Designing a minibinder against the SIS domain of glutamine--fructose-6-phosphate aminotransferase

The surface this binder covers is mostly helical and largely hydrophobic, with a few charged and polar side chains among the greasy ones. It belongs to the SIS domain of glutamine--fructose-6-phosphate aminotransferase [isomerizing] from Campylobacter jejuni subsp. jejuni serotype O:2.

Target sequence: VFDELNNEDLSQVDEITLCACGTSYHAAMASAYLFERIAKVKAKVEIASEFRYREAIIKKDSLFIVISQSGETADTLEALKIAKEQGAKTFAICNVDNSNIVRLAHLSLLTRAGIEKGVASTKAFATQVLTLWMLAIFMAQKRNL

Starting binder: MTREELRESFREMYPIAEELARAGPSDRDELIERLARLVFRAAEFEGGDPAGFVRVKREFFAQ

Structure prediction before any mutation:
């Protein structure tokens, strides 16, 4: 049941930031265009270390999505804290449940239900891309596109 | 890999994603599986389980 996702007001989101490191950053880059094309929402991609280092500014009530295989990536976690402190709506896309990133975000989406095993980065990448694309499609449906 | 190269690698998948966005429940599983197969291929992911992923993500589109 996705009651939490259904309870979120995604129809009013006007800006999305996708933030990650490493291969998860590539998953974000592969997905950003879809958010703009299908969900009709401005989307940008940030490298978590750069976002953190420059103490980047995030628009209040924008959607801030972090992508992490382990959910314990330090730069990504700190970027998430910064965005949350600035009032962003925060989502985590993670391959591993019950991590620090998952616990901190307002909502998390796991790339595989019920499986919490170590995953090769190629397998993690593919499932991260697909989960992000499903989210973009869900947003499009909620926005009647 | 650049953003442009990633976009080109996923080019054939965008029409499927657009179709899935307007699909009803009866078409959803096939479209998700097709999309997953293409994503796994583009990611050079051998041995992926597209059917398993459909099972996990079906509820996104139960609305």
């Amino acid at each position: 049941v996705f009651d939490e996702l259904n309870n979120e007001d995604l129809s009013q989101v006007d800006e999305i930031t996708l933030c990650a490191c490493g291969t998860s950053y590539h998953a974000a880059m592969a997905s950003a265009y879809l958010f703009e094309r299908i969900a009709k929402v401005k989307a940008k991609v940030e490298i978590a270390s750069e976002f953190r280092y420059r103490e980047a500014i995030i628009k209040k009530d924008s959607l801030f999505i972090v992508i992490s295989q382990s959910g314990e990536t330090a730069d990504t976690l700190e970027a998430l804290k910064i965005a949350k402190e600035q009032g962003a709506k925060t989502f985590a896309i993670c391959n591993v449940d019950n991590s620090n990133i998952v616990r901190l975000a307002h909502l998390s989406l796991l790339t595989r239900a019920g499986i919490e095993k170590g995953v090769a980065s190629t397998k993690a990448f593919a499932t991260q891309v697909l989960t992000l694309w499903m989210l973009a499609i869900f947003m499009a449906q909620k926005r009647n596109l | 890999m650049t953003r442009e190269e990633l976009r080109e690698s996923f080019r054939e998948m965008y029409p499927i994603a657009e179709e899935l966005a307007r699909a009803g429940p009866s078409d959803r599983d096939e479209l998700i599986e097709r999309l997953a197969r293409l994503v796994f291929r583009a990611a050079e992911f051998e041995g992926g389980d597209p059917a398993g992923f459909v099972r996990v993500k079906r509820e996104f589109f139960a609305q």

The binder has 63 residues and three helices. Its first helix lies across the target's M29, Y33, L34 and W133, and its second covers the target's F125, A126, V129 and L130. The third reaches the target's R112, L130 and M134. Nothing here was measured in a lab: every structure is a computer prediction, and every effect is judged from the modelled interface. Each step mutates the working design, meaning the best binder so far, and is compared with it.

Step 1. I32V, in the binder's second helix, is expected to leave affinity about the same. The isoleucine rests against the target's M134, while valine, one carbon shorter, only grazes it. That contact seems to contribute little, and the working design keeps I32.

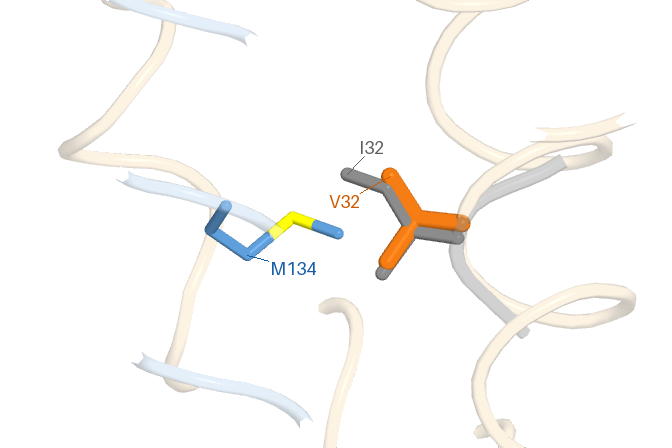
I32V beside the target's M134, with the old side chain in gray, the new one in orange and target residues in blue. The close-ups each come from a single predicted structure, whose polar contacts are dashed; only those that persist from model to model count as bonds in the text.

Step 2. E59R, in the third helix, also makes no real difference to predicted affinity. The glutamate hardly reaches the target's V1, whereas arginine settles against the target's F2. Elsewhere, binder A17 gains the target's I137 and binder V39 loses the target's A126. These small exchanges may cancel out, and the mutation is not kept.

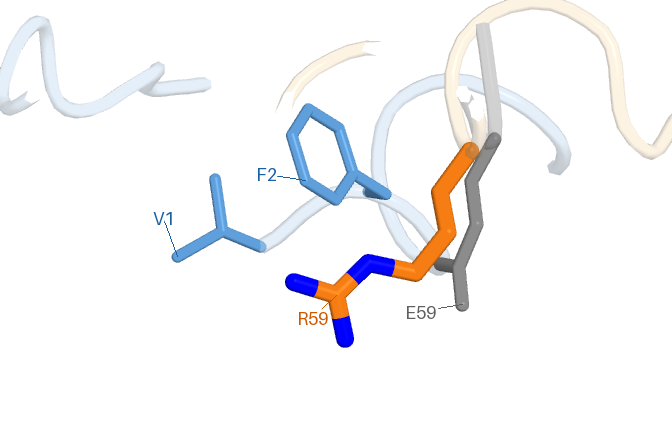
E59R with the target's V1 and F2.

Step 3. Together, A42R in the second helix and G52E in the third are expected to enhance affinity. Neither position holds a lasting contact with the target before or after, so the interface offers no explanation. Replacing a flexible glycine often steadies a helix, which might help here, but the two effects cannot be separated. Both mutations enter the working design.

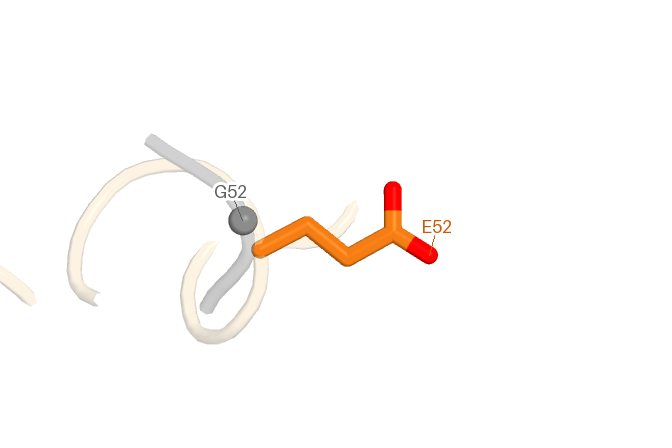
G52E, with no target residue near enough to be drawn.

Step 4. With L20R, in the first helix, predicted affinity drops sharply. The leucine sits against the target's M134 and I137, and its backbone hydrogen-bonds to the target's Q141. The arginine variant cannot be placed reliably on the target. A charge is probably unwelcome between two hydrophobic side chains, and L20 stays.

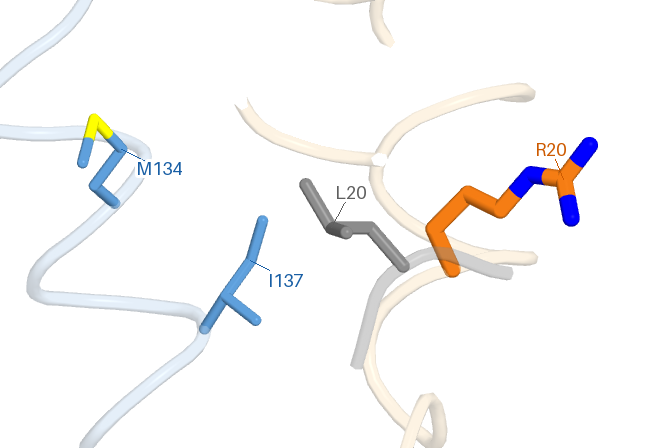
L20R with the target's M134 and I137.

Step 5. E44L, in the loop after the second helix, is expected to reduce affinity greatly. The glutamate only brushes the target's T122, yet with leucine there the binding arrangement becomes uncertain. So slight a contact does not explain the loss. The glutamate may matter to the binder's own loop, and it is retained.

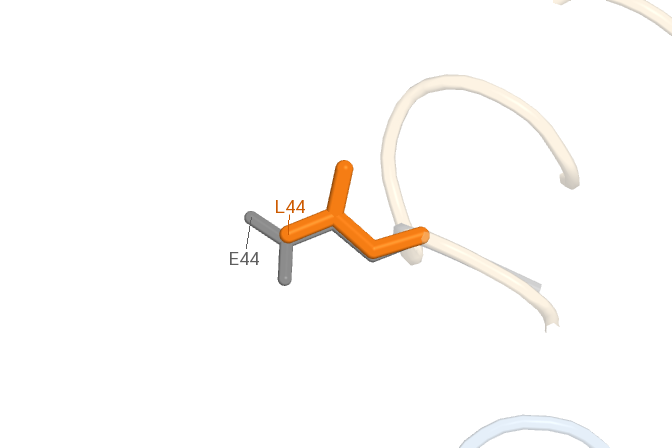
E44L, with no target residue close enough to appear.

Step 6. Pairing R7K in the first helix with V39A in the second is expected to reduce affinity. Binder R7 lies against the target's Y33, and binder V39 against the target's V129 and L130. The variant has no dependable model of binding. Lysine lacks arginine's flat end for leaning on a ring, and alanine would fill less of the hydrophobic patch, so either could be responsible. Neither is kept.

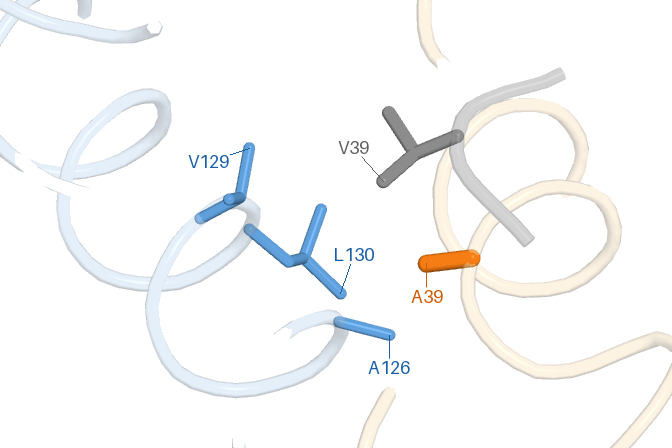
V39A with the target's A126, V129 and L130.

Step 7. A large reduction in affinity is predicted for E18S in the first helix combined with A43V in the second. Binder E18 forms a salt bridge with the target's R37 and touches the target's I38, while binder A43 fits against the target's F125 and A126. The variant's position on the target is unresolved. Serine gives up the charge pairing and valine may crowd a close fit, but their shares of the loss are unknown. The working design is unchanged.

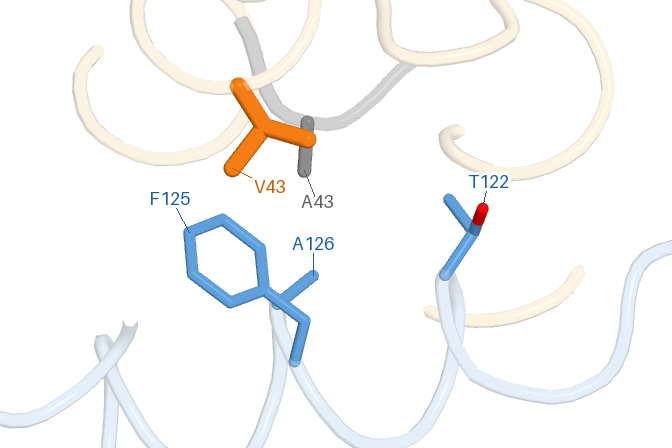
A43V with the target's T122, F125 and A126.

Step 8. L20F and E44I, made together, are expected to reduce affinity steeply. They replace the leucine that meets the target's M134 and I137 and the loop glutamate that skims the target's T122, and no trustworthy complex emerges. Phenylalanine is hydrophobic but may be too bulky. However, a similar mutation at binder position 44 was very costly alone in step 5, so the ring cannot be singled out. Both are dropped.

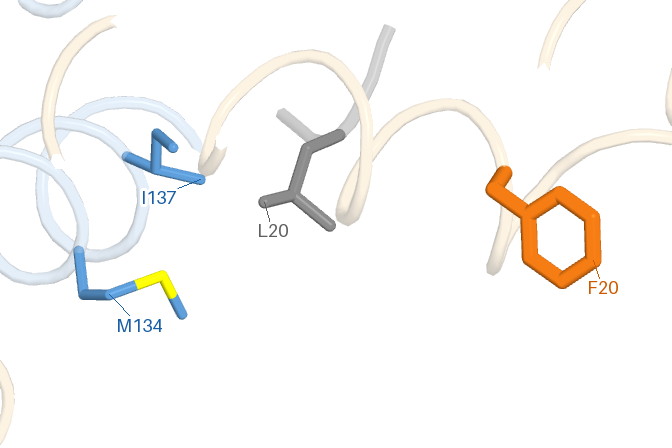
L20F with the target's M134 and I137, the variant laid onto the earlier design's pose.

Step 9. For A21Y, in the first helix, expected affinity falls a long way. The alanine's backbone hydrogen-bonds to the target's Q141, and the tyrosine variant finds no clear placement. Tyrosine has the same backbone groups, so the likelier problem is fitting a large side chain where the two proteins come close. A21 remains.

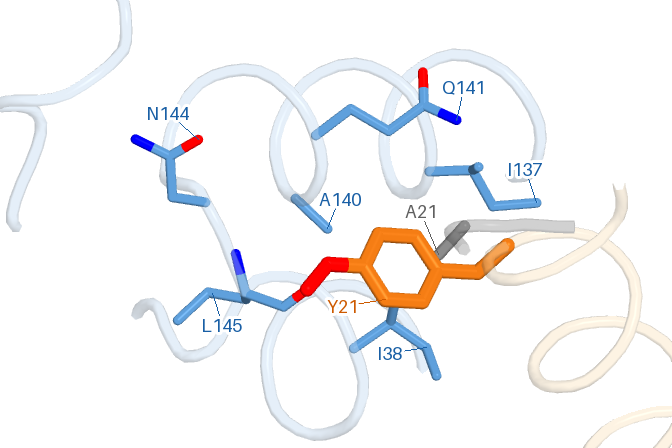
A21Y with the target's I38, I137, A140, Q141, N144 and L145.

Step 10. A36L, in the second helix, is expected to reduce affinity severely. The alanine lies directly against the target's L130, and with leucine the model no longer settles on a binding mode. The chemistry is still hydrophobic, which suggests that there is simply no room for three more carbons. The working design keeps the alanine.

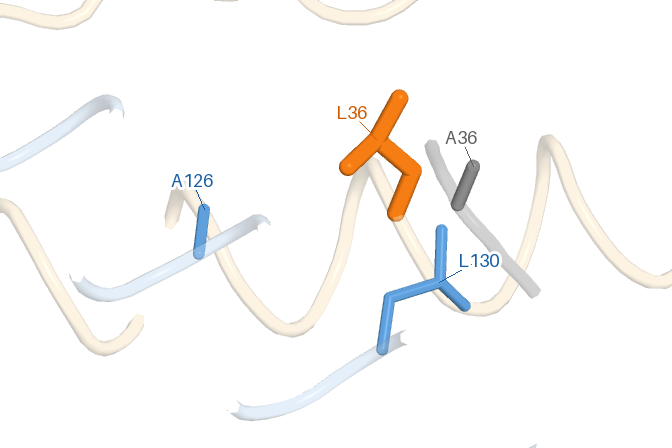
A36L with the target's A126 and L130.

Step 11. V39I, also in the second helix, is expected to enhance affinity. Isoleucine keeps valine's contacts with the target's V129 and L130 and reaches the target's W133 as well. Binder F53 picks up the target's T127 and binder K57 the target's L130, while binder F10 loses the target's F125. The extra carbon appears to fill spare hydrophobic space while preserving valine's branched shape. I39 joins the working design.

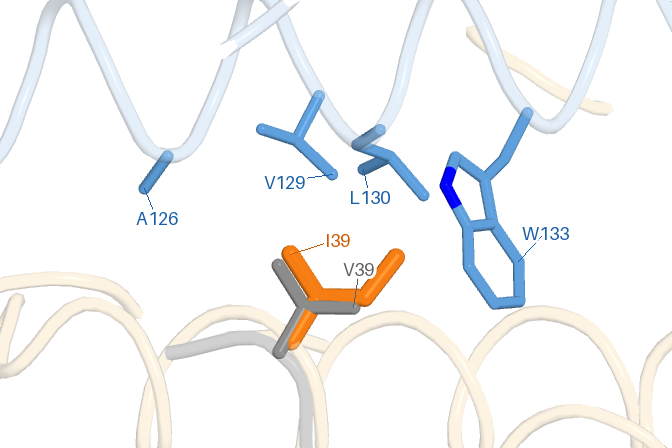
V39I with the target's A126, V129, L130 and W133.

Step 12. Y14L, in the first helix, lowers predicted affinity. The tyrosine spans the target's Y33, L34, R37 and W133, and leucine holds on to R37 alone. Binder A17 also loses the target's L34, although binder L6 and F10 gain the target's H26 and F125, respectively. A broad ring seems better able to cover this partly aromatic patch, so Y14 stays.

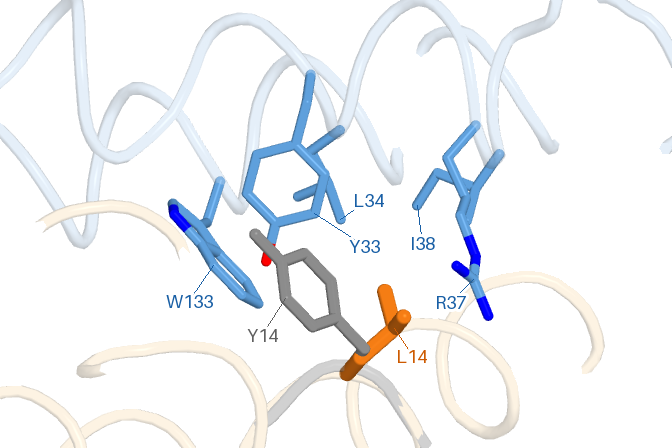
Y14L with the target's Y33, L34, R37, I38 and W133.

Step 13. Combining A21E in the first helix with F53I in the third is expected to reduce affinity markedly. Beforehand, binder A21 makes its backbone bond to the target's Q141 and binder F53 touches the target's T127. Afterward, the binder cannot be positioned with any certainty. Crowding at position 21 would agree with step 9, but losing the phenylalanine ring could matter too. Neither mutation is carried forward.

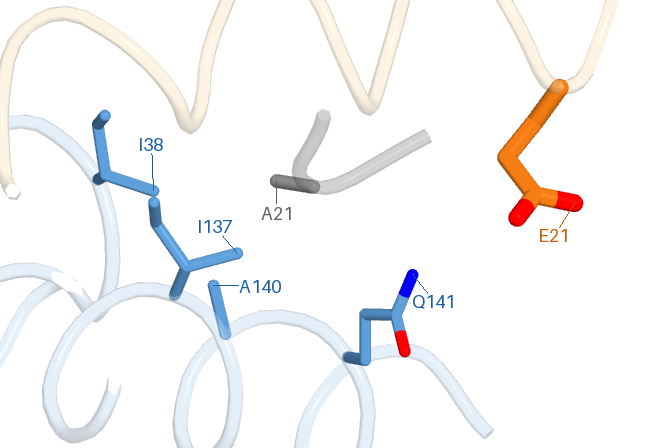
A21E with the target's I38, I137, A140 and Q141, the variant laid onto the earlier design's pose.

Step 14. A17E, in the first helix, brings a large predicted loss of affinity. The alanine nestles among the target's L34, W133 and I137, and the glutamate variant yields no convincing complex. It probably forces both bulk and charge into a tight, oily spot. A17 is retained.

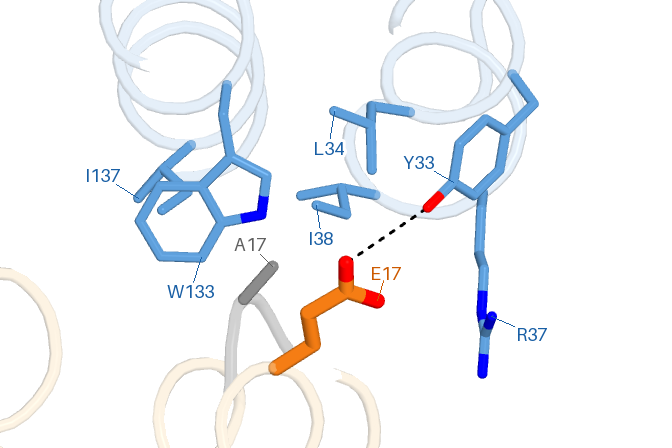
A17E with the target's Y33, L34, R37, I38, W133 and I137.

Step 15. R3W, near the start of the first helix, is expected to reduce affinity. Arginine touches the target's M29, whereas tryptophan contacts the target's H26 and F125 and hydrogen-bonds to H26. Binder L6 trades the target's M29 and A30 for F125, binder R7 moves from the target's Y33 to M29, and binder F40 gains the target's T127. The new ring seems to win its contacts by pulling the helix out of a better position. The working design keeps R3.

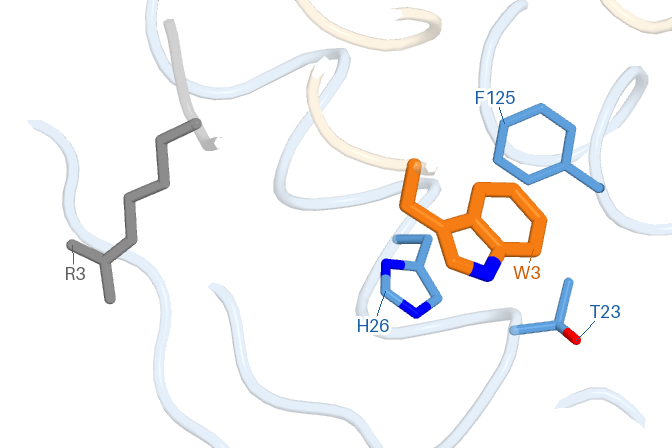
R3W with the target's T23, H26 and F125, the old binder laid onto the new pose.

Step 16. K57Y, in the third helix, is expected to enhance affinity greatly. Like the lysine, tyrosine lies against the target's L130 and M134 and hydrogen-bonds to the target's T131. A rigid, uncharged ring plausibly suits those hydrophobic neighbors better while still offering a polar tip. Binder F61 gains the target's F138, and binder Q63 gains a backbone hydrogen bond to the target's K142. Three contacts lapse: binder A21 with the target's Q141, binder I32 with the target's M134, and binder F53 with the target's T127. Y57 enters the working design.

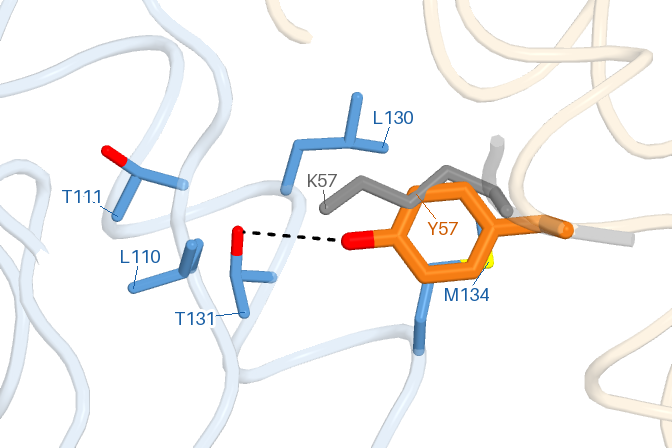
K57Y with the target's L110, T111, L130, T131 and M134.

The best design overall carries V39I, A42R, G52E and K57Y. Its interface is modelled with confidence, and its predicted affinity is far above that of the starting binder.

Final binder: MTREELRESFREMYPIAEELARAGPSDRDELIERLARLIFRRAEFEGGDPAEFVRVYREFFAQ

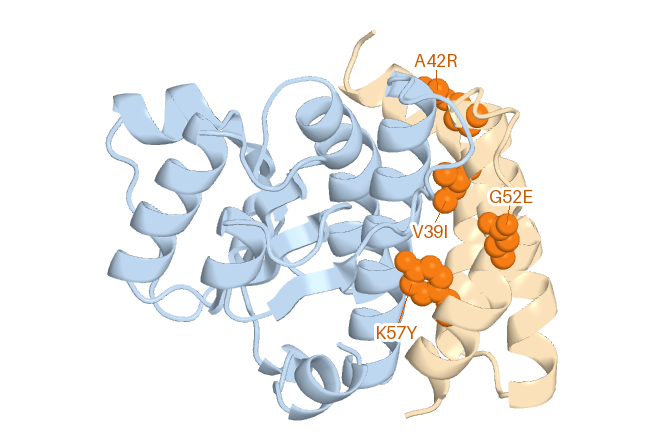
The whole final complex, with the target in pale blue, the binder in pale orange and the side chains that differ from the start as orange spheres.

The predictions favor a binder that covers the target's V129, L130, W133, M134 and I137 with hydrophobic side chains of carefully matched size. On the binder, that means isoleucine at 39, leucine at 20 and small alanines at 17, 21 and 36, and perhaps at 43. Tyrosine is favored at binder position 14, across the target's Y33, L34 and W133, and at 57, where it combines packing with a hydrogen bond to the target's T131. Binder F10, F60 and F61 add aromatic cover and binder E18 pairs with the target's R37, though none of these was tested alone.

The predictions argue against charge at binder positions 17 and 20, bulk at 21 and 36, tryptophan at 3, and leucine in place of the loop's E44. They also suggest looking beyond direct contacts, since mutations at positions that scarcely meet the target can move expected affinity in either direction.